The target was a dUTPase family protein from Clostridium.

Target sequence: MFVNDLFKEQKEFDEKLRINPELTEYKIKARKNLELHVKLSDLANATQCFAYTEDVLPSINDTTIFSKYLDCLRQVLSIGITNHYDNLAELFAQPTEDCLSDQFLNLYIDINDLIISRSEDHFKTLFEDLLTLGSTLGFSEDKIKGGLEKTFN

Starting minibinder sequence: NNLTQEERDAKIEQVIAIREEIAGYKAEFLATGATEGEEYAKAYAAYAAKRDPLRAQVEGLREQLGGMTLYQIEQAYYEIQVAKNQ

Modelled complex:
Amino acid sequence: MFVNDLFKEQKEFDEKLRINPELTEYKIKARKNLELHVKLSDLANATQCFAYTEDVLPSINDTTIFSKYLDCLRQVLSIGITNHYDNLAELFAQPTEDCLSDQFLNLYIDINDLIISRSEDHFKTLFEDLLTLGSTLGFSEDKIKGGLEKTFN
Amino acid sequence: NNLTQEERDAKIEQVIAIREEIAGYKAEFLATGATEGEEYAKAYAAYAAKRDPLRAQVEGLREQLGGMTLYQIEQAYYEIQVAKNQ
Repeated sequence: MFVNDLFKEQKEFDEKLRINPELTEYKIKARKNLELHVKLSDLANATQCFAYTEDVLPSINDTTIFSKYLDCLRQVLSIGITNHYDNLAELFAQPTEDCLSDQFLNLYIDINDLIISRSEDHFKTLFEDLLTLGSTLGFSEDKIKGGLEKTFN
Repeated sequence: NNLTQEERDAKIEQVIAIREEIAGYKAEFLATGATEGEEYAKAYAAYAAKRDPLRAQVEGLREQLGGMTLYQIEQAYYEIQVAKNQ
């Protein structure tokens, strides 16, 4: 998936944000990382991928799942811009045999790896693993790009 | 397209079992410790040779199931296991 235009659109959106002037750059980055954990948890909750008892059978809403997935992608785009990883041109969803719950657990590890050891490689891993999650959820590249474009406009 | 519930359930279980088999081959590949160079390329190629036919089999099963997503298959598998406890 080509991501250049997505970074550009997210950057234009972020430049219009009114940021609390009392927060340092370091604190803003930390809050963006925490917010990604929250958004990922909202997505996990929407899928109910952690259910392991017979008593937990809520209704599943595919539109809500897709919306929460896009929230995660936009947060990753914003983190990439803030850390100067927005020069990446193309990223790939990789086929996986991991179940959905294991993919979520791995994504939490990827976020923390990026927090502990900031690198373009850790950021690329996080982003590609999130694209892989999208493939497991059944979202095509065209659906994802079309959905993101609607959120920018 | 005219699958019985039992036939559908068996195919769902088969998808999960095949994906677990592939995960086993990935674990074997990772256990080689190869991370780069010719050693990595050889170990990865051996893993891919086992994996790729099984991935094709999963895609064929998904087609027989009417194009169920992997998420939908996981949900259906959970329901099958719950029903077996009744």

All structures and binding effects described here were predicted from computer models of the interface, not measured.

## Trial 1: E79->A

Engineered into the starting design, the E79->A mutation tightened predicted binding. Position 79, in the binder's third helix, made no steady contact with the target as either glutamate or alanine, so contacts did not explain the gain. Alanine favors helices and may have steadied this one, or shedding a negative charge may have helped. The variant became the parent sequence, the best design so far and the base for further mutations.

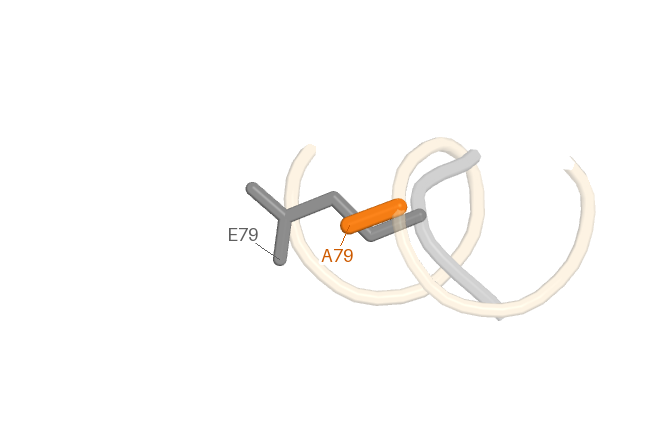
E79->A, with the old side chain in gray and the new one in orange; target residues, blue in the close-ups, are too distant to appear here. Only one of the repeated predictions is pictured each time, with dashes for its possible hydrogen bonds; the description keeps to bonds found in a majority of the models.

## Trial 2: Q64->E and Q75->V

Q64->E with Q75->V was worth a look, because the pair improved predicted binding. Position 64, in helix 2, had no steady target contact before or after. In helix 3, Q75 had only grazed target T47, L57 and I60, whereas valine packed against target P58 and I60, nonpolar partners that suit a compact hydrocarbon side chain.

Nearby, binder T69 gained contact with target L137, and binder Q72 with target I60. Binder Y78 traded a hydrogen bond to the target backbone at D55 for one at Y52, and binder N85 lost its hold on target E54. The valine was the likelier source of the gain, but neither mutation was tested alone. Both were carried forward.

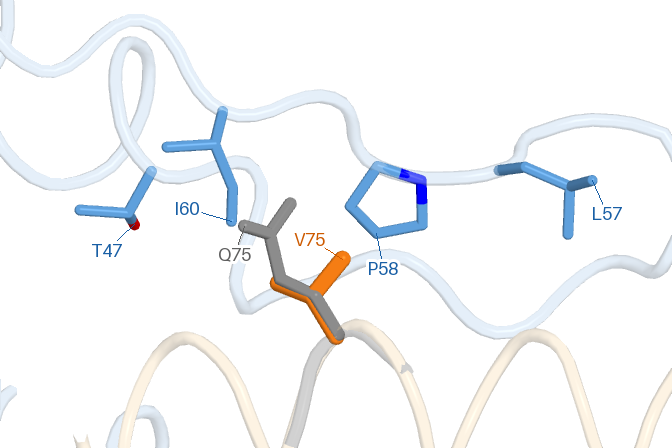
Q75->V beside target T47, L57, P58 and I60.

## Trial 3: Y71->Q and Q72->E

Predicted affinity for Y71->Q with Q72->E was severely compromised. Near the start of helix 3, Y71 had nestled among target T47, I60, I65, L100 and L137 and hydrogen-bonded to the backbone of T47, while binder Q72 had leaned on target I60. The variant could not be placed reliably on the target. Glutamine probably filled this largely hydrophobic pocket poorly, though the new charge at 72 may also have hurt. The parent sequence was kept.

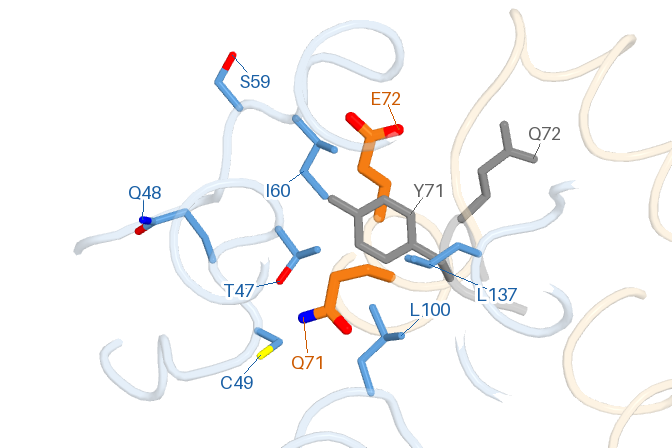
Y71->Q and Q72->E, with target residues including T47, I60, L100 and L137.

## Trial 4: K11->L and E39->A

Binding-wise, the variant with K11->L and E39->A was predicted to be essentially unchanged. Neither position 11 in helix 1 nor position 39 in helix 2 engaged the target steadily, before or after, which probably explained why their charges were dispensable. Neither mutation was retained.

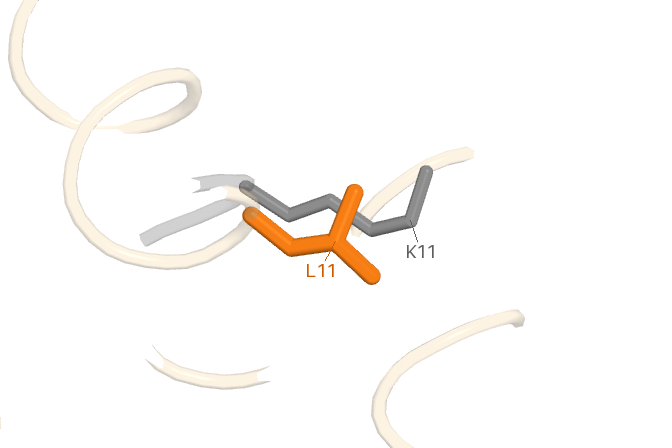
K11->L, with no target residue near enough to draw.

## Trial 5: Q72->V and Y78->N

Introduced into the parent sequence, Q72->V and Y78->N greatly loosened predicted binding. Y78, in helix 3, had lain against A51, Y52, L57 and P58 of a target loop, hydrogen-bonding to its backbone at Y52 and T53. No dependable binding mode emerged for the variant. Asparagine may have been too short and polar to cover that loop, but replacing binder Q72 beside target I60 could have contributed. Both mutations were dropped.

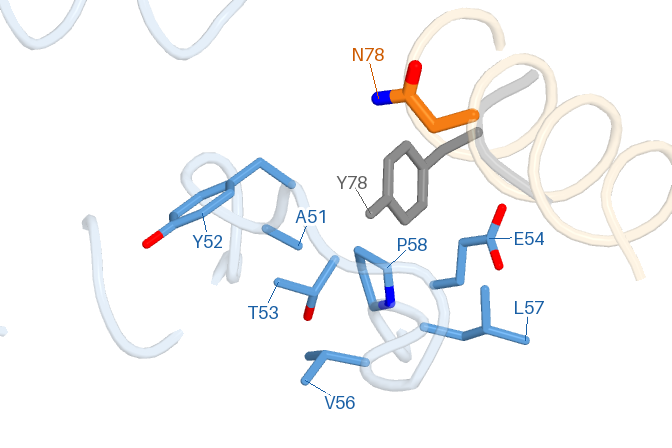
Y78->N, overlaid on the parent sequence's pose, near target A51, Y52, T53, L57 and P58.

## Trial 6: V75->D

V75->D deserved a look, because it sharply impaired predicted binding. Valine had rested on target P58 and I60, and with aspartate the binder's position became uncertain. A carboxylate gives up favorable interactions with water when pressed against nonpolar groups, the likely penalty here. Valine stayed.

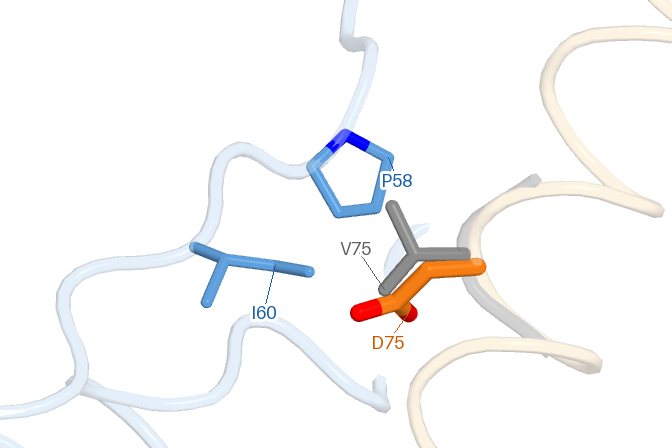
V75->D, superimposed on the parent sequence's pose, with target P58 and I60.

## Trial 7: R19->E and A79->M

For R19->E with A79->M, computed affinity was badly compromised. From helix 1, R19 had hydrogen-bonded to the backbone of target T96 and lain against target E97, while binder A79 had merely brushed target L57. The variant gave no trustworthy complex. Glutamate at 19 would lose the hydrogen-bond donor and could repel target E97, although crowding by the larger methionine could not be excluded. The pair was set aside.

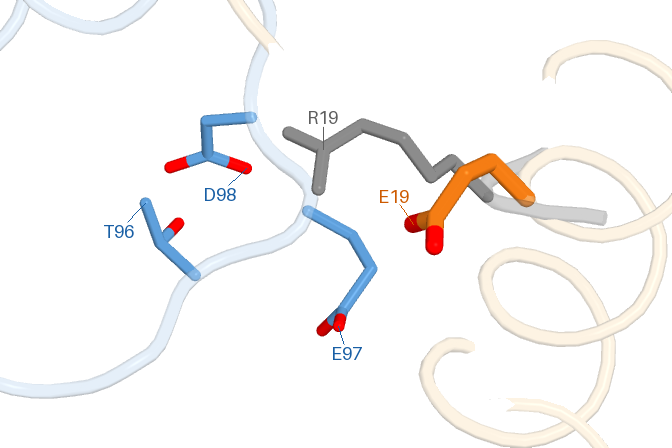
R19->E, laid onto the parent sequence's pose, near target T96, E97 and D98.

## Trial 8: T69->S and L70->F

In predicted binding, the variant with T69->S and L70->F was improved. T69, in the loop before helix 3, had packed against target L137 and G138; serine only skimmed these and target T136. At the start of the helix, L70 had made glancing contact with target T136, whereas F70 formed a backbone-to-backbone hydrogen bond with it.

That bond does not involve the aromatic ring, so the benefit may have come from a subtle reseating of the helix end. The two mutations were not separated, and both entered the parent sequence.

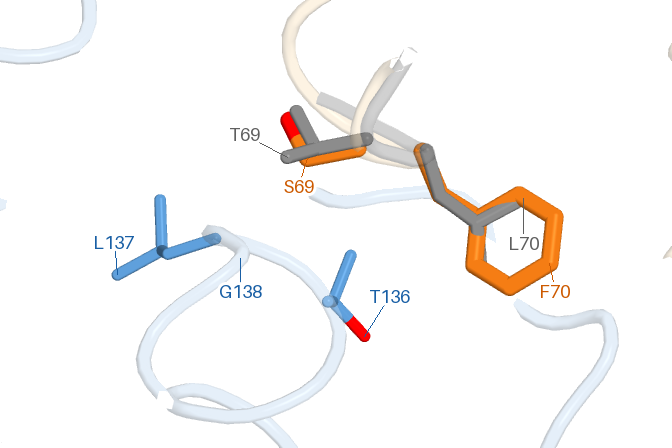
T69->S and L70->F beside target T136, L137 and G138.

## Trial 9: E74->F and Y78->F

Built into the new parent sequence, E74->F and Y78->F greatly weakened modelled binding. E74, in helix 3, had packed against target C99 and L100 and hydrogen-bonded to the backbone of L100. Phenylalanine side chains could make neither that bond nor those from binder Y78 to the target loop, and the variant had no convincing placement. This trial alone could not show which loss mattered, and neither mutation was kept.

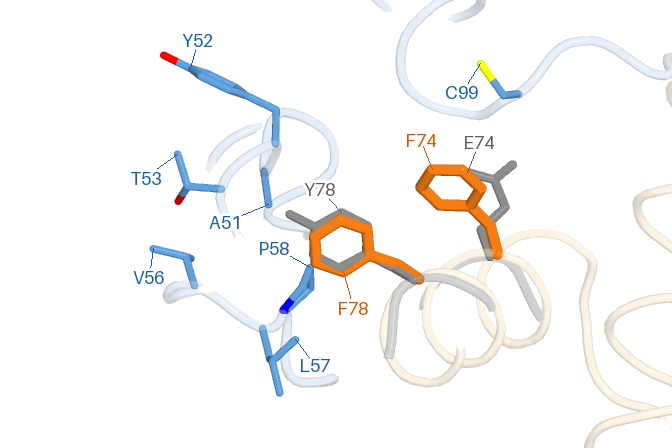
E74->F and Y78->F, overlaid on the parent sequence's pose, with target residues including Y52, T53, L57 and C99.

## Trial 10: Y71->I and E74->I

Y71->I with E74->I merited attention, because the pair severely impaired predicted binding. The modelled complex was too uncertain to read new contacts from. Isoleucine is hydrophobic, but it lacks both tyrosine's reach into the pocket around target T47 and L137 and glutamate's ability to bond to the backbone of target L100. Nonpolar character alone apparently could not serve both positions. The parent sequence stood.

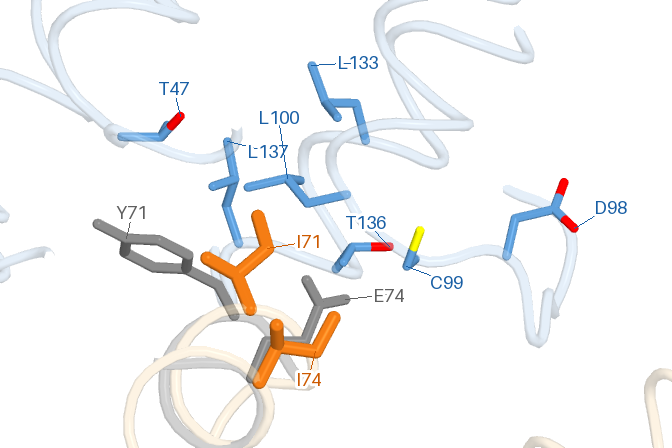
Y71->I and E74->I, superimposed on the parent sequence's pose, near target T47, C99, L100 and L137.

## Trial 11: E74->G

Expected affinity for E74->G was heavily compromised. Glycine removed the side chain that had met target C99 and L100, and no reliable docking arrangement remained. This single mutation showed that E74 mattered in its own right, although flexible glycine may have weakened helix 3 as well as deleting contacts. Glutamate was retained.

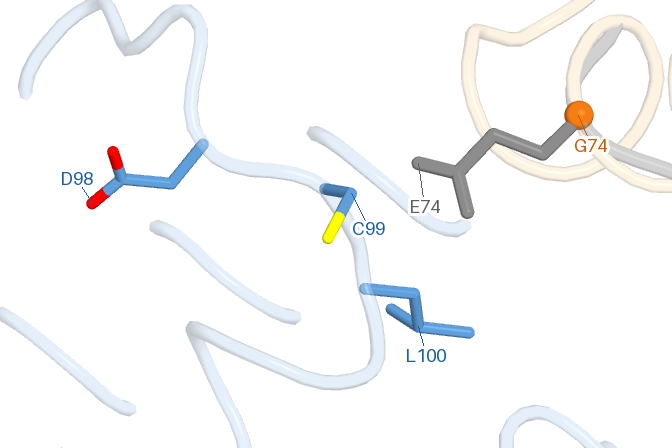
E74->G, laid onto the parent sequence's pose, with target D98, C99 and L100.

## Trial 12: R55->W and Y78->F

Binding-wise, the variant with R55->W and Y78->F was predicted to be greatly impaired. R55, in helix 2, had touched target P95 and formed a salt bridge with target E97. Tryptophan spread over target P95, T96 and E97 but offered no charge. Binder F78 kept tyrosine's packing without its hydrogen bonds.

Elsewhere, binder K26 picked up a salt bridge to target E97, but binder R19 lost its bond to target T96 and binder E74 its packing against target L100. The new contacts evidently did not make up for the losses, and the variant was discarded.

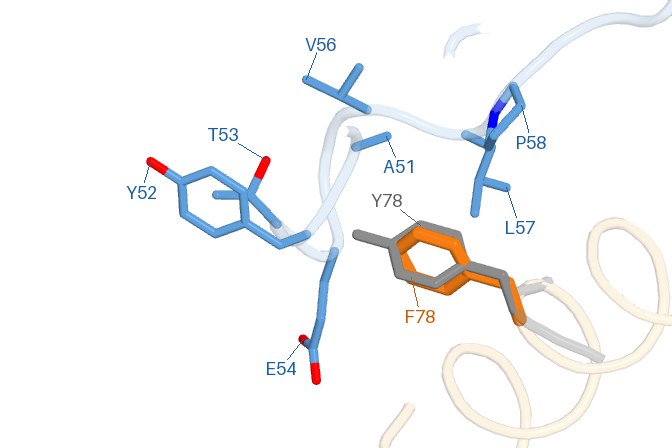
Y78->F beside target A51, Y52, T53, L57 and P58.

## Trial 13: V75->I and Y78->I

Engineered into the parent sequence, V75->I and Y78->I loosened predicted binding. Binder I75 still met target P58 and I60, but I78 only grazed target L57, giving up tyrosine's broad loop contact. Packing was also lost between binder Q72 and target I60, and between binder V82 and target E54. This pointed toward the short, branched residue at 78, without clearing the extra bulk at 75. Neither was carried forward.

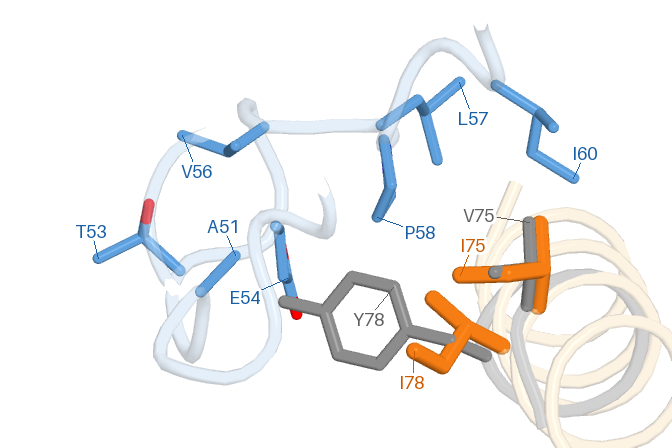
V75->I and Y78->I, with target residues including A51, L57, P58 and I60.

## Trial 14: R55->N and N85->K

R55->N with N85->K was worth examining, because the pair strongly impaired computed binding. Asparagine at 55 lost steady contact with target P95 and E97. Near the end of helix 3, lysine at 85 turned a faint touch on target E54 into a salt bridge. One salt bridge had thus replaced another, suggesting that the one to target E97 was the more valuable. The parent sequence remained as it was.

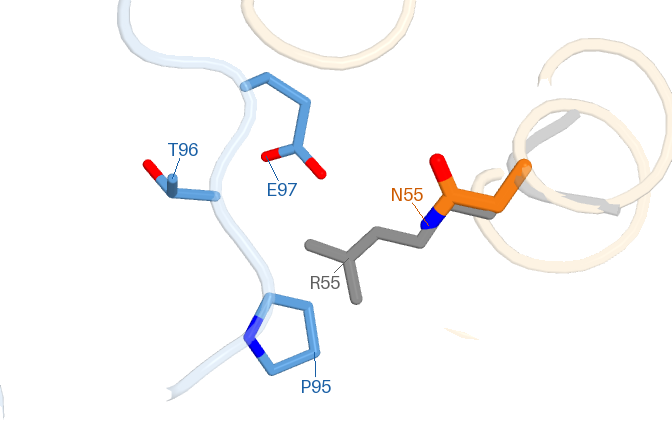
R55->N near target P95, T96 and E97.

## Trial 15: A48->K

Predicted affinity for A48->K was essentially unaltered. This helix 2 position made no lasting target contact with either side chain, so a positive charge without a partner seemed to offer little. The mutation was not adopted.

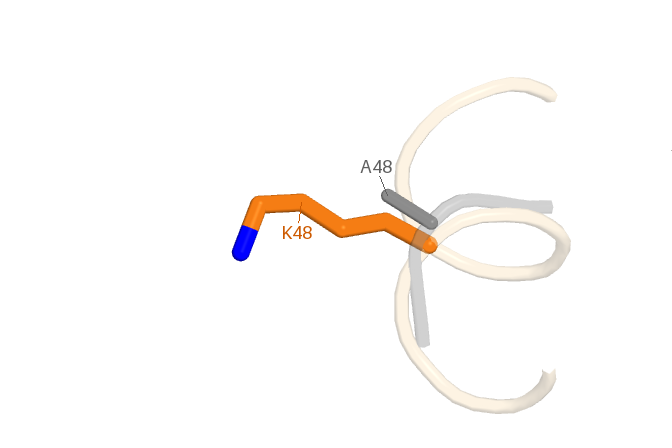
A48->K, with no target residue close enough to show.

## Trial 16: Y78->K

In modelled binding, the Y78->K variant was about unchanged. Lysine gave up much of tyrosine's contact with the loop, but packed against target L57 and hydrogen-bonded to the backbone of target A51. An aromatic ring was therefore not required. A long hydrocarbon stem tipped with a donor could apparently substitute, perhaps reaching where asparagine and isoleucine could not. With no clear gain, tyrosine stayed.

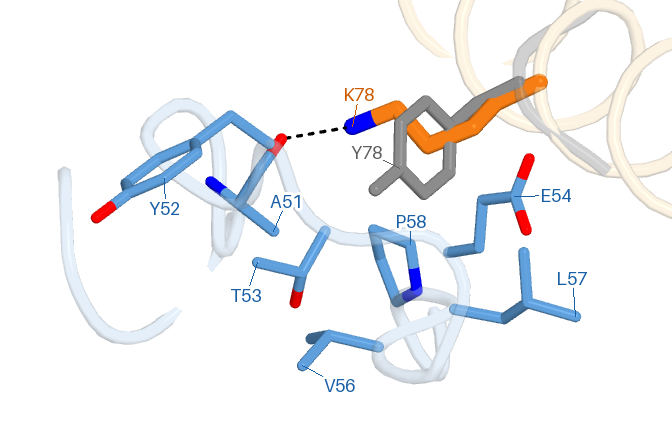
Y78->K beside target A51, Y52, T53, L57 and P58.

## Trial 17: Y78->F

Introduced alone, the Y78->F mutation preserved predicted binding. The ring still lay against target A51, Y52, L57 and P58, and losing the hydroxyl's hydrogen bonds cost little. By inference, the large losses in trials 9 and 12 arose from E74->F and R55->W, either by themselves or in combination with this otherwise tolerated change. The parent sequence kept Y78.

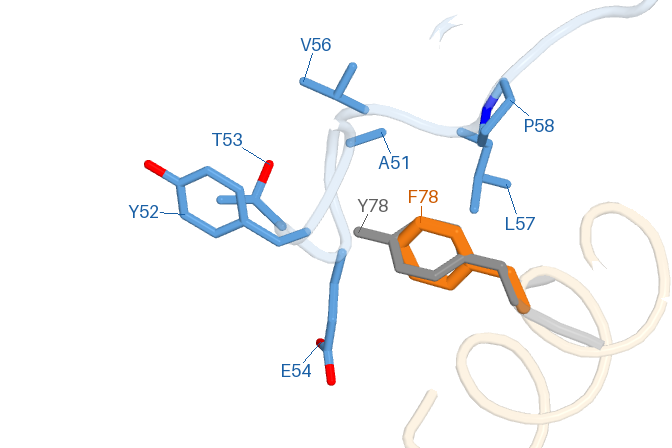
Y78->F, with target residues including A51, Y52, T53, L57 and P58.

## Trial 18: I22->Y and V75->F

I22->Y with V75->F deserved a look, because the pair drastically impaired predicted binding. I22, in helix 1, had rested against target E97, and binder V75 against target P58 and I60. With aromatic rings at both positions, the binder found no well-defined fit. Crowding was a plausible cause, though it could not be assigned to either site. Both mutations were rejected.

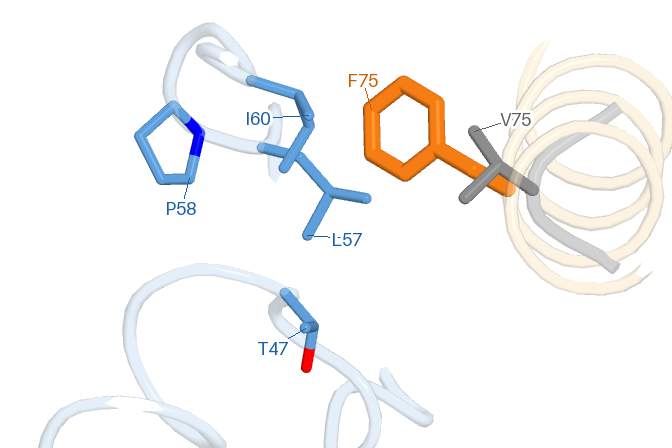
V75->F near target T47, L57, P58 and I60.

## Trial 19: R55->Y and V75->E

For R55->Y with V75->E, predicted affinity was severely compromised, and the bound arrangement was left in doubt. Tyrosine could not reproduce the salt bridge to target E97, and glutamate would bring a charge to nonpolar target P58 and I60, as aspartate had. Either could have accounted for the loss, and neither was kept.

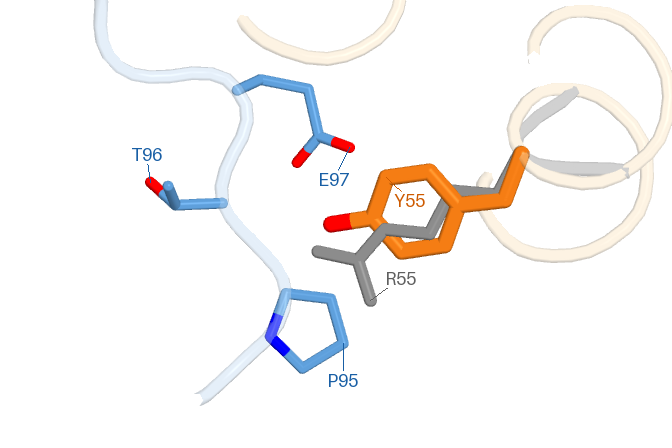
R55->Y, overlaid on the parent sequence's pose, with target P95, T96 and E97.

## What the predictions favor

The best design was the parent sequence established in trial 8, carrying Q64->E, T69->S, L70->F, Q75->V and E79->A. Its predicted binding was far better than the starting design's, and its interface was modelled with confidence.

Final sequence: NNLTQEERDAKIEQVIAIREEIAGYKAEFLATGATEGEEYAKAYAAYAAKRDPLRAQVEGLREELGGMSFYQIEVAYYAIQVAKNQ

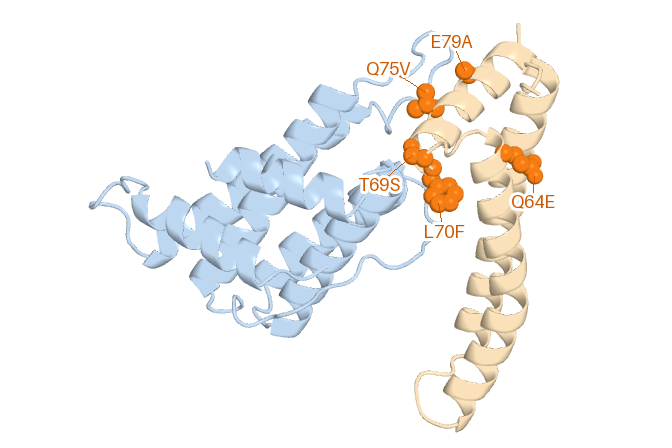
The whole final complex, with the target in pale blue, the binder in pale orange and side chains that differ from the start as orange spheres.

The predictions favored an interface carried mainly by binder helix 3. There, Y71 filled the pocket of target T47, I60, I65, L100 and L137, and the binder backbone at 70 and 71 bonded to target T136, with S69 and F70 preferred as a pair. Position 74 favored glutamate, which bonded to the backbone of target L100, and position 75 a small hydrophobic residue against target P58 and I60. Position 78 seemed to need reach toward the target loop around A51 and L57, which tyrosine, phenylalanine and lysine all supplied.

A second patch, target P95 to E97, was held by binder R19, I22 and R55, offering a hydrogen-bond donor, aliphatic packing and a positive charge, respectively.

The predictions argued most directly against an acidic residue at binder position 75 and against removing the E74 side chain. Paired mutations also cautioned against shrinking Y71, short side chains at 78, aromatic bulk at 22 and 75, and giving up either arginine facing target E97, even in exchange for a salt bridge elsewhere.